# Side-chain swaps in a nanobody against a bacterial DUF309 protein

The surface that the binder covers in the models is a patch of helices and loops, drawn mostly from the C-terminal part of the target, with a short stretch from near the N-terminus. It mixes aliphatic, aromatic and charged side chains. The target is a bacterial DUF309 domain-containing protein, and the binder is a nanobody (VHH). Every structure and outcome here comes from computation, not from measurement.

Target sequence: MHILIPSALQRFVDLFNRAAYWESHEVLERPWRTGRSDFYKGLILYASAWVHVQRGNPRGIAAQLRKAERQLEAFRPAYLGVDVDALLAHAAVALQTVLEHEGAAWHKWEAVLPAPRLELRAERIRGNEAELAEGE

Starting nanobody: QVQLVESGGGLVQAGGSLRLSCAASGSIIDPLLMGWYRQAPGKQRELVATINNRGGTDYADSVKGRFTISRDNAKNTVYLQMNSLKPEDTAVYYCRHLILSGSRVSTYWGQGTQVTVSS

Predicted starting complex, target first:
Amino acid sequence: MHILIPSALQRFVDLFNRAAYWESHEVLERPWRTGRSDFYKGLILYASAWVHVQRGNPRGIAAQLRKAERQLEAFRPAYLGVDVDALLAHAAVALQTVLEHEGAAWHKWEAVLPAPRLELRAERIRGNEAELAEGE
Amino acid sequence: QVQLVESGGGLVQAGGSLRLSCAASGSIIDPLLMGWYRQAPGKQRELVATINNRGGTDYADSVKGRFTISRDNAKNTVYLQMNSLKPEDTAVYYCRHLILSGSRVSTYWGQGTQVTVSS
């Protein structure tokens, strides 16, 4: 029996990987509210950090990365097909880089930080998480 | 293991050009962030140019308009094209890669290549 990846999560990852972070954030908001998913809340926080990157707000970048790290810690090593360990390793590098460059006059934060990438893999899906529904 | 090998340094007269290369060897996973740093005698190492895993670039103010960072994915090589060189550009130039391997991010440095700009 194949465990289906939720359609909202699939669309989130597609948008996120195209640097459409604001749109990816929006895709998960309704499923997060209706399903009360702490995991989706963590992904929303993570995406919002990258919105702040695009807007050049380093304090916002750092704040949202810290919130995402705290929220996603419980979902290690992987959850709903997402490699959470890799996500959090990348987030830690991004946070360290923001803090190291906070006083510098860099204008293209997207170029100074490594761009994130998410992968969905079926072997990382556990239980009945595929029943999380968009817009219940 | 990842090894970074710089080449293309040397002696050049002011106003001249050099192209530095940083070839990565081994089975490379897509690097997160690549950059060129330089260290002049008696000075701290400084970031000169950076390119991320989506091709976004930025430069130190001292080199904007003269230096261009690029990459060639087929050759696993990052370049620094240095035009209109000045004696102040004299330094050892190092490339750096940040690489995600499994769940760990590792930093790799080349051994450096000397660039000397004579007046």
């Amino acid at each position: 029996m194949h465990i289906l990846i939720p359609s909202a999560l699939q669309r989130f990852v597609d948008l996120f990987n195209r640097a459409a972070y604001w749109e990816s954030h929006e895709v998960l908001e309704r499923p997060w509210r209706t399903g009360r998913s702490d995991f989706y809340k963590g992904l929303i926080l993570y995406a919002s950090a990258w919105v702040h990157v695009q807007r050049g707000n380093p304090r916002g970048i750092a704040a949202q990365l810290r919130k995402a790290e705290r929220q996603l810690e419980a979902f290690r090593p992987a959850y709903l097909g997402v490699d959470v360990d890799a996500l959090l390793a990348h987030a830690a590098v991004a946070l360290q880089t923001v803090l190291e460059h906070e006083g510098a006059a860099w204008h293209k934060w997207e170029a100074v930080l490594p761009a994130p990438r998410l992968e969905l893999r079926a072997e990382r899906i556990r239980g009945n998480e595929a029943e999380l529904a968009e817009g219940e | 293991q990842v090894q970074l090998v710089e080449s293309g340094g040397g002696l050049v007269q002011a106003g001249g050009s050099l192209r530095l290369s940083c070839a990565a060897s081994g089975s490379i996973i897509d690097p997160l962030l690549m950059g060129w740093y330089r260290q002049a005698p008696g000075k701290q190492r400084e970031l000169v140019a950076t390119i991320n895993n989506r091709g976004g670039t930025d430069y130190a103010d001292s080199v904007k308009g003269r230096f261009t960072i690029s990459r060639d994915n087929a050759k696993n090589t990052v370049y620094l094209q240095m035009n209109s060189l000045k004696p102040e550009d004299t330094a050892v130039y190092y490339c750096r890669h940040l690489i995600l391997s499994g769940s760990r991010v590792s930093t790799y440095w080349g051994q450096g290549t000397q660039v000397t700009v004579s007046s």

Residues are numbered sequentially along each chain, not by an antibody scheme. Each design is made from the running best and compared with it. At first this is the starting nanobody, which the model cannot place on the target with confidence, so its contacts are unknown.

Design 1. Arg54Trp + Tyr59Phe + Ser103Leu changes two binder residues in CDR2 and one in CDR3, none with a known partner. The design is predicted to bind more weakly. Its placement is also uncertain, so contacts cannot explain why these more hydrophobic side chains fare worse.

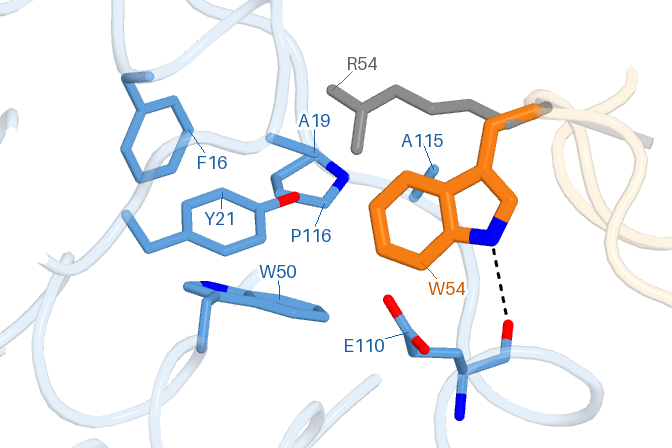
Arg54Trp, with the old side chain in gray, the new one in orange and target residues including Phe16, Tyr21 and Ala115 in blue. Dashes in these pictures mark polar contacts in a single prediction; some don't hold up in repeat predictions, and the text doesn't count them.

Design 2. Leu33Val + Thr50Phe + Ser103Tyr shortens a CDR1 side chain and adds aromatic rings to CDR2 and CDR3. Predicted affinity is lower. No dependable pose emerges, and the loss cannot be assigned to any one swap.

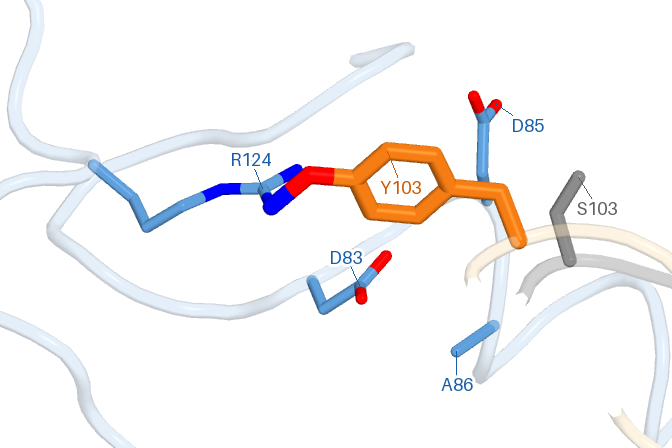
Ser103Tyr with target residues Asp83, Asp85, Ala86 and Arg124.

Design 3. Asp30Glu + Asn52Phe lengthens an acid in CDR1 and replaces a small CDR2 amide with a ring. By the model, this design is less likely to bind. Its position on the target is unresolved, leaving the cause open.

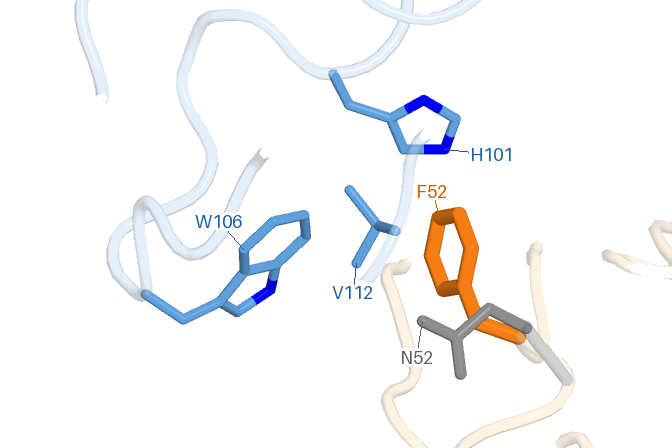
Asn52Phe with target residues His101, Trp106 and Val112, the old binder laid onto the new pose.

Design 4. Leu33Ala trims a CDR1 leucine to a methyl group. The predicted effect is negative. There are no trustworthy contacts to inspect, but this lone swap suggests that leucine's hydrophobic bulk is useful here.

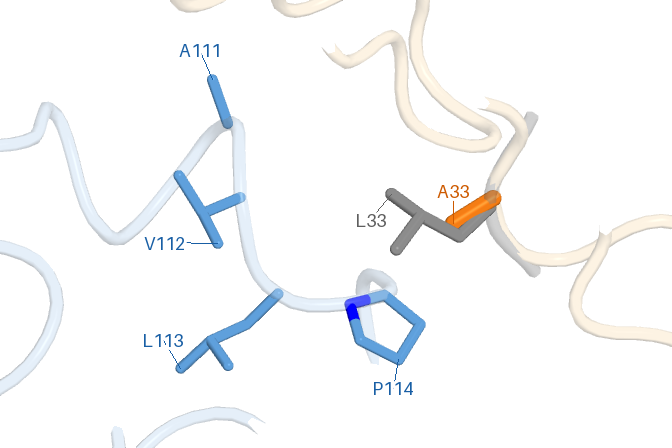
Leu33Ala with target residues Ala111, Val112, Leu113 and Pro114.

Design 5. Asp30Gly + Leu32Ile + Asp58Asn removes a negative charge from each of CDR1 and CDR2 and reshapes a CDR1 side chain. Binding is predicted to be weaker. The complex remains ill-defined, and the effects of charge and shape cannot be separated.

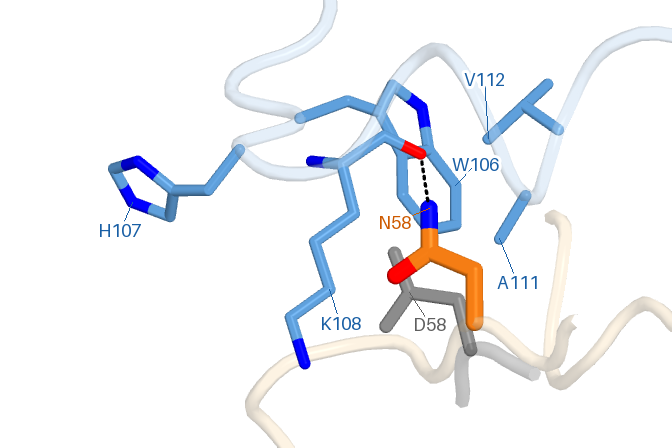
Asp58Asn with target residues Trp106, His107 and Lys108.

Design 6. Leu32Tyr + Thr57Leu puts larger side chains into both CDR1 and CDR2. The result is a lower predicted affinity, with no reliable structure to show why.

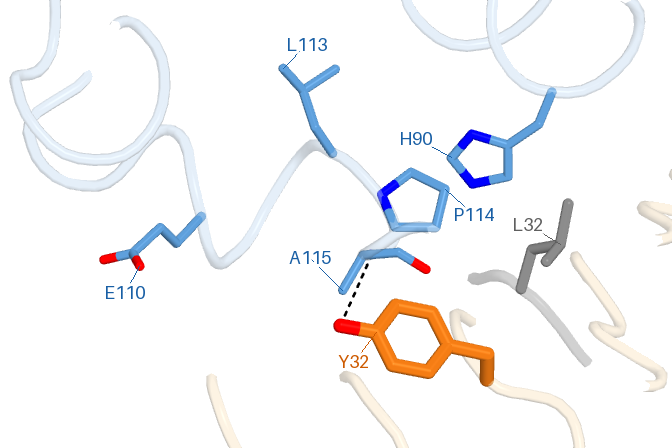
Leu32Tyr with target residues His90, Leu113 and Pro114.

Design 7. Asp58Tyr exchanges a short CDR2 acid for a large, neutral ring that can still form hydrogen bonds. Predicted affinity is about the same, and the pose stays uncertain. The swap is not kept.

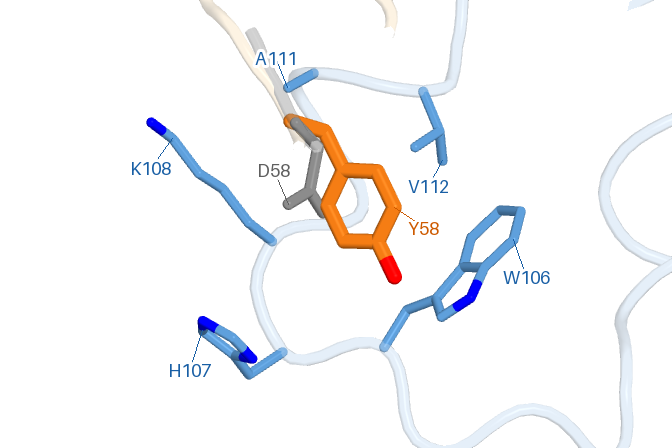
Asp58Tyr with target residues Trp106, His107, Lys108 and Val112.

Design 8. Asp30Asn + Leu32Ile + Asn53Tyr combines two conservative CDR1 swaps with a new aromatic ring in CDR2. The model makes this nanobody less likely to bind, and offers no credible contacts to account for it.

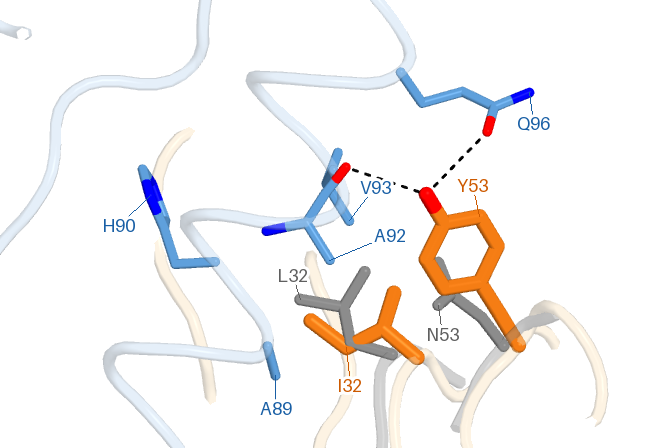
Asn53Tyr and Leu32Ile with target residues Ala89, His90 and Val93, the old binder laid onto the new pose.

Design 9. Leu33Met + Thr57Asp gives CDR1 a flexible, unbranched side chain and CDR2 an extra acid. The predicted effect is negative, again without a settled pose. Valine, alanine and methionine at binder position 33 have all appeared in poorer designs, which hints at a preference for leucine, though only alanine was tested alone.

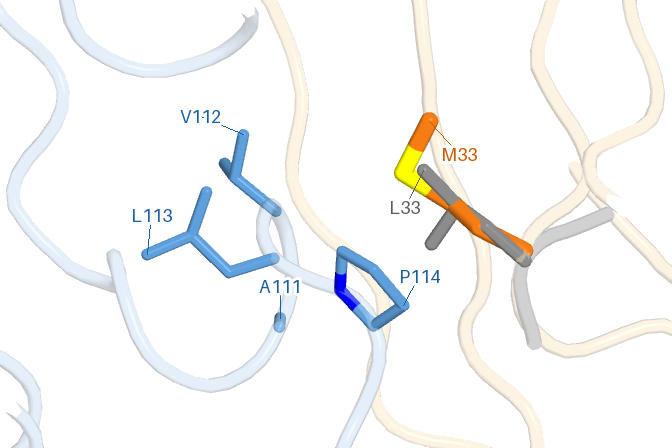
Leu33Met with target residues Ala111, Val112, Leu113 and Pro114.

Design 10. Arg54Leu + Thr57Glu + Leu98Lys makes CDR2 more negative and adds a positive charge to CDR3. Predicted binding is essentially unchanged, and the swaps are dropped. With the placement still in doubt, each may matter little, or their effects may cancel.

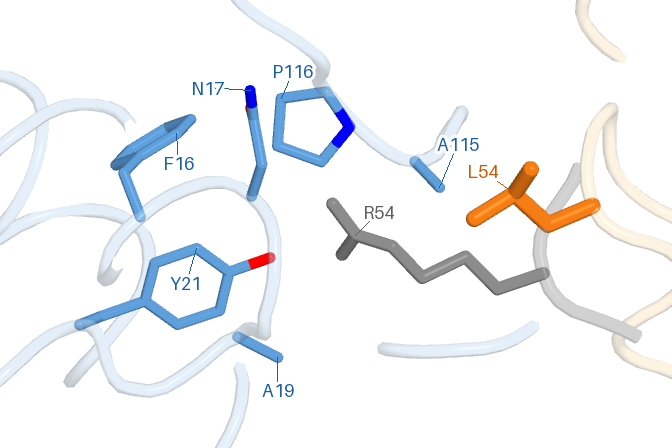
Arg54Leu with target residues Asn17, Tyr21, Ala115 and Pro116.

Design 11. Asp58Ile replaces the CDR2 acid with a branched hydrocarbon. The design is predicted to bind more weakly and has no reliable pose. Since tyrosine was tolerated here, loss of charge alone is an unlikely explanation; isoleucine's shape or its inability to form side-chain hydrogen bonds may matter.

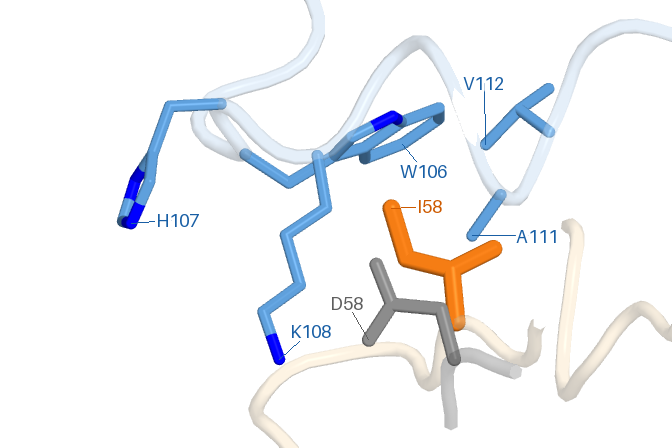
Asp58Ile with target residues Trp106, His107 and Lys108.

Design 12. Gly56Ala + Ser103Pro + Val105Ile changes one CDR2 residue and two in CDR3, none with a known partner. Predicted affinity is far higher, and this becomes the running best. The nanobody now has a defined position: its Ala56 rests against target Lys108 and Ala111, and its Ile105 against target His90, while Pro103 makes no lasting contact. Added packing may help, as may stiffer loops from losing a glycine and gaining a proline, but no single swap can be credited.

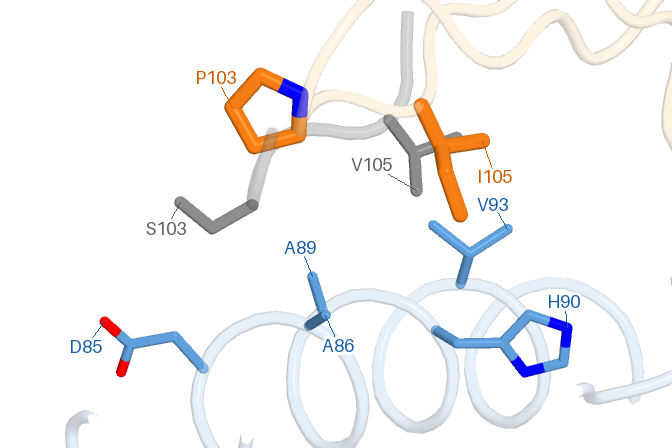
Val105Ile and Ser103Pro with target residues Ala89, His90 and Val93.

Design 13. Thr50Trp + Asn52Lys + Arg54Lys alters CDR2. In the running best, binder Thr50 and Asn52 hydrogen-bond to the backbone of target Ala111 and Glu110, respectively; both touch Ala111, and Thr50 also meets Val112. Binder Arg54 lies against target Ala115 and hydrogen-bonds to Tyr21 and the backbone of Asn17 and Pro116. The design is predicted to bind far more weakly and can no longer be placed with confidence. Larger side chains at 50 and 52 may not fit so near the target's main chain, and lysine probably cannot reproduce arginine's spread of hydrogen bonds.

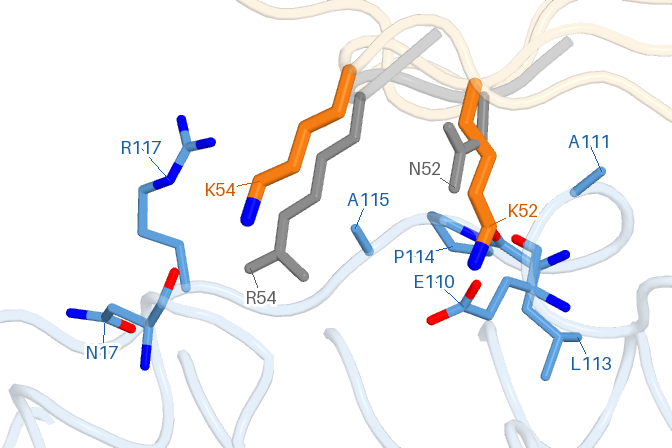
Arg54Lys and Asn52Lys with target residues Asn17, Glu110, Ala111 and Ala115, the variant laid onto the earlier design's pose.

Design 14. Ala56Leu + Ser106Asn enlarges the CDR2 alanine that touches target Lys108 and Ala111, and changes a CDR3 serine with no steady partner. The modelled interface improves, and both swaps are carried forward. Binder Leu56 sits against target Glu110 and Ala111, while binder Asn106 finds no consistent contact. Elsewhere, binder Asn52 gains a hydrogen bond to the backbone of target Leu113, and binder Arg54 loses its bond to target Pro116. Leucine may seat CDR2 more snugly, although it was not tested alone.

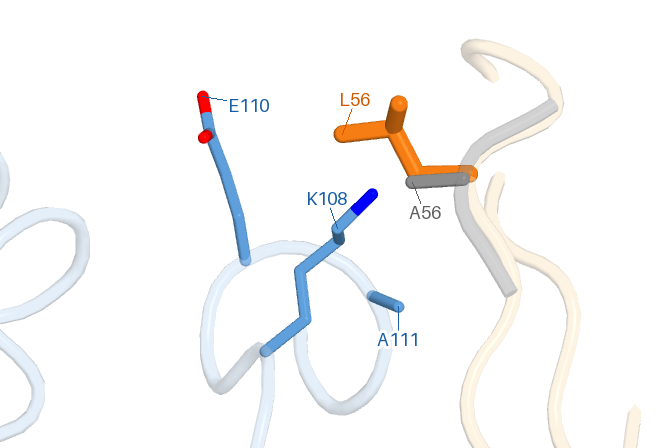
Ala56Leu with target residues Lys108, Glu110 and Ala111.

Design 15. Leu98Ile moves the branch point of a CDR3 side chain that only grazes target Val93 and Thr97. The nanobody is predicted to bind more tightly and becomes the running best. Its Ile98 now packs against target Val93. The two side chains are the same size, so the gain probably comes from a closer match of shape to this helix.

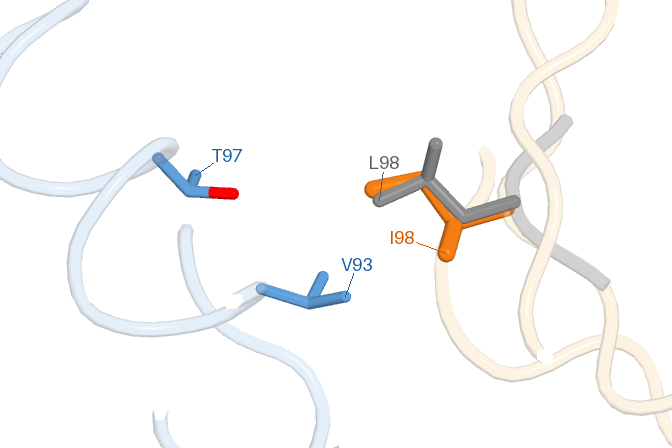
Leu98Ile with target residues Val93 and Thr97.

Design 16. Asn52Met + Thr57Ile makes two polar CDR2 residues hydrophobic. Binder Asn52 touches target Ala111 and hydrogen-bonds to the backbone of Glu110 and Leu113, whereas binder Thr57 merely brushes target Lys108 and Ala111. By the model, the design is far less likely to bind, and its pose becomes uncertain. Methionine cannot replace the amide's hydrogen bonds, which is a plausible cause, though Thr57Ile may contribute.

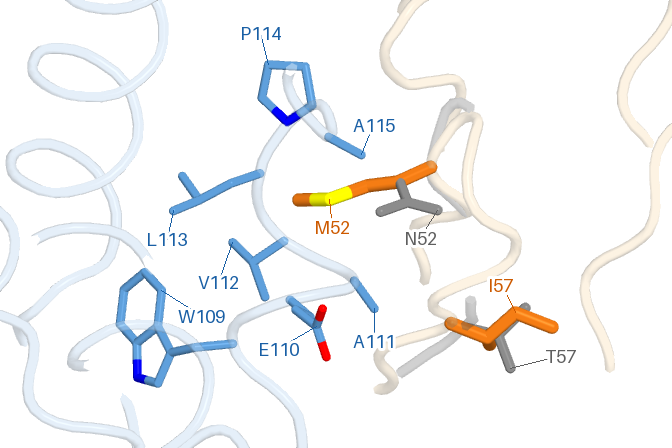
Asn52Met and Thr57Ile with target residues Glu110, Ala111 and Leu113, the variant laid onto the earlier design's pose.

Design 17. Asp58Tyr is tried again, now on the current running best. Here the binder's aspartate lies along target Trp106, His107 and Lys108, hydrogen-bonding to the backbone of the latter two. The modelled interface deteriorates, and the swap is dropped. Tyrosine hydrogen-bonds to target Trp106 and packs against it and Val112, but the backbone bonds are gone. Binder Ile98 gains contact with target Pro114, while binder Leu33 loses target Leu113 and framework Tyr37 loses its hydrogen bond and packing with target His101. The ring seems to shift an established fit, which could explain why it cost nothing in the poorly placed starting nanobody.

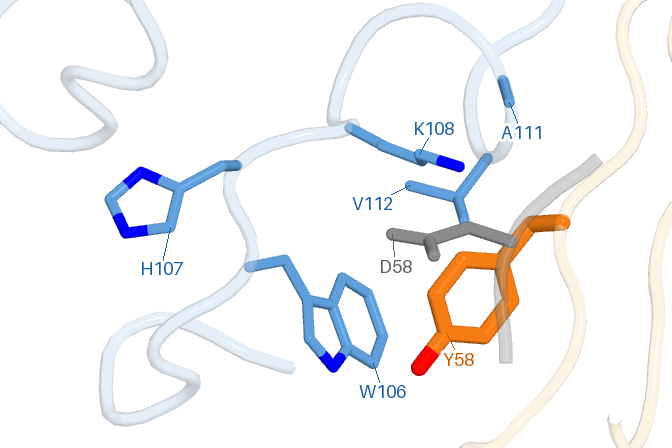
Asp58Tyr with target residues Trp106, His107, Lys108 and Val112.

The overall best is design 15, which differs from the start by Gly56Leu + Leu98Ile + Ser103Pro + Val105Ile + Ser106Asn. It is predicted to bind far more tightly than the starting nanobody, and its interface is modelled with confidence.

Final nanobody: QVQLVESGGGLVQAGGSLRLSCAASGSIIDPLLMGWYRQAPGKQRELVATINNRGLTDYADSVKGRFTISRDNAKNTVYLQMNSLKPEDTAVYYCRHIILSGPRINTYWGQGTQVTVSS

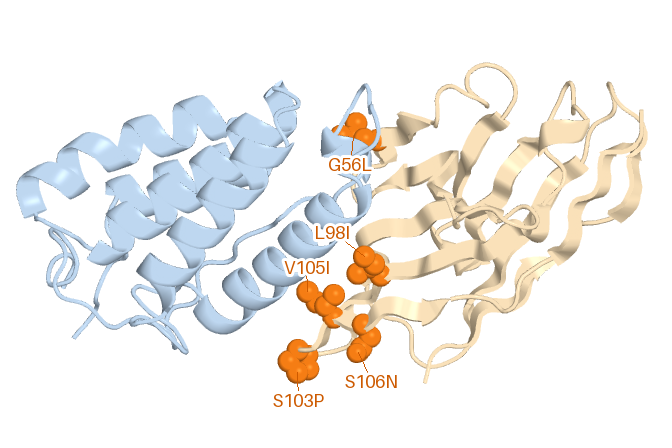
The whole final complex, with the target in pale blue, the binder in pale orange and the side chains that differ from the start as orange spheres.

For this target, the predictions favor a binder whose CDR2 offers polar side chains to exposed backbone. Binder Thr50, Asn52 and Asn53 hydrogen-bond to the target's main chain between Glu110 and Ala115, binder Arg54 reaches that of Asn17, and binder Asp58 that of His107 and Lys108. The case for Asp58 rests on single swaps, while the others are supported by contacts and combined swaps. Further polar contacts, untested by any swap, join framework Tyr37 and Lys64 to target His101 and His107, respectively, and CDR3 Arg96 to target Glu100 through a salt bridge.

Around these bonds, the predictions favor well-fitted aliphatic side chains: binder Leu32 and Leu33 around target Pro114, framework Leu47 on target His101 and Trp106, binder Leu56 on target Glu110 and Ala111, and binder Ile98 and Ile105 on the target helix bearing Val93. Binder Pro103 and Asn106 make no steady contact, so any benefit from them is probably indirect. The models argue against shrinking Leu33, replacing Asp58 with a bulky residue, or crowding large side chains into positions 50 and 52, where short hydrogen-bonding groups appear to suit the target best.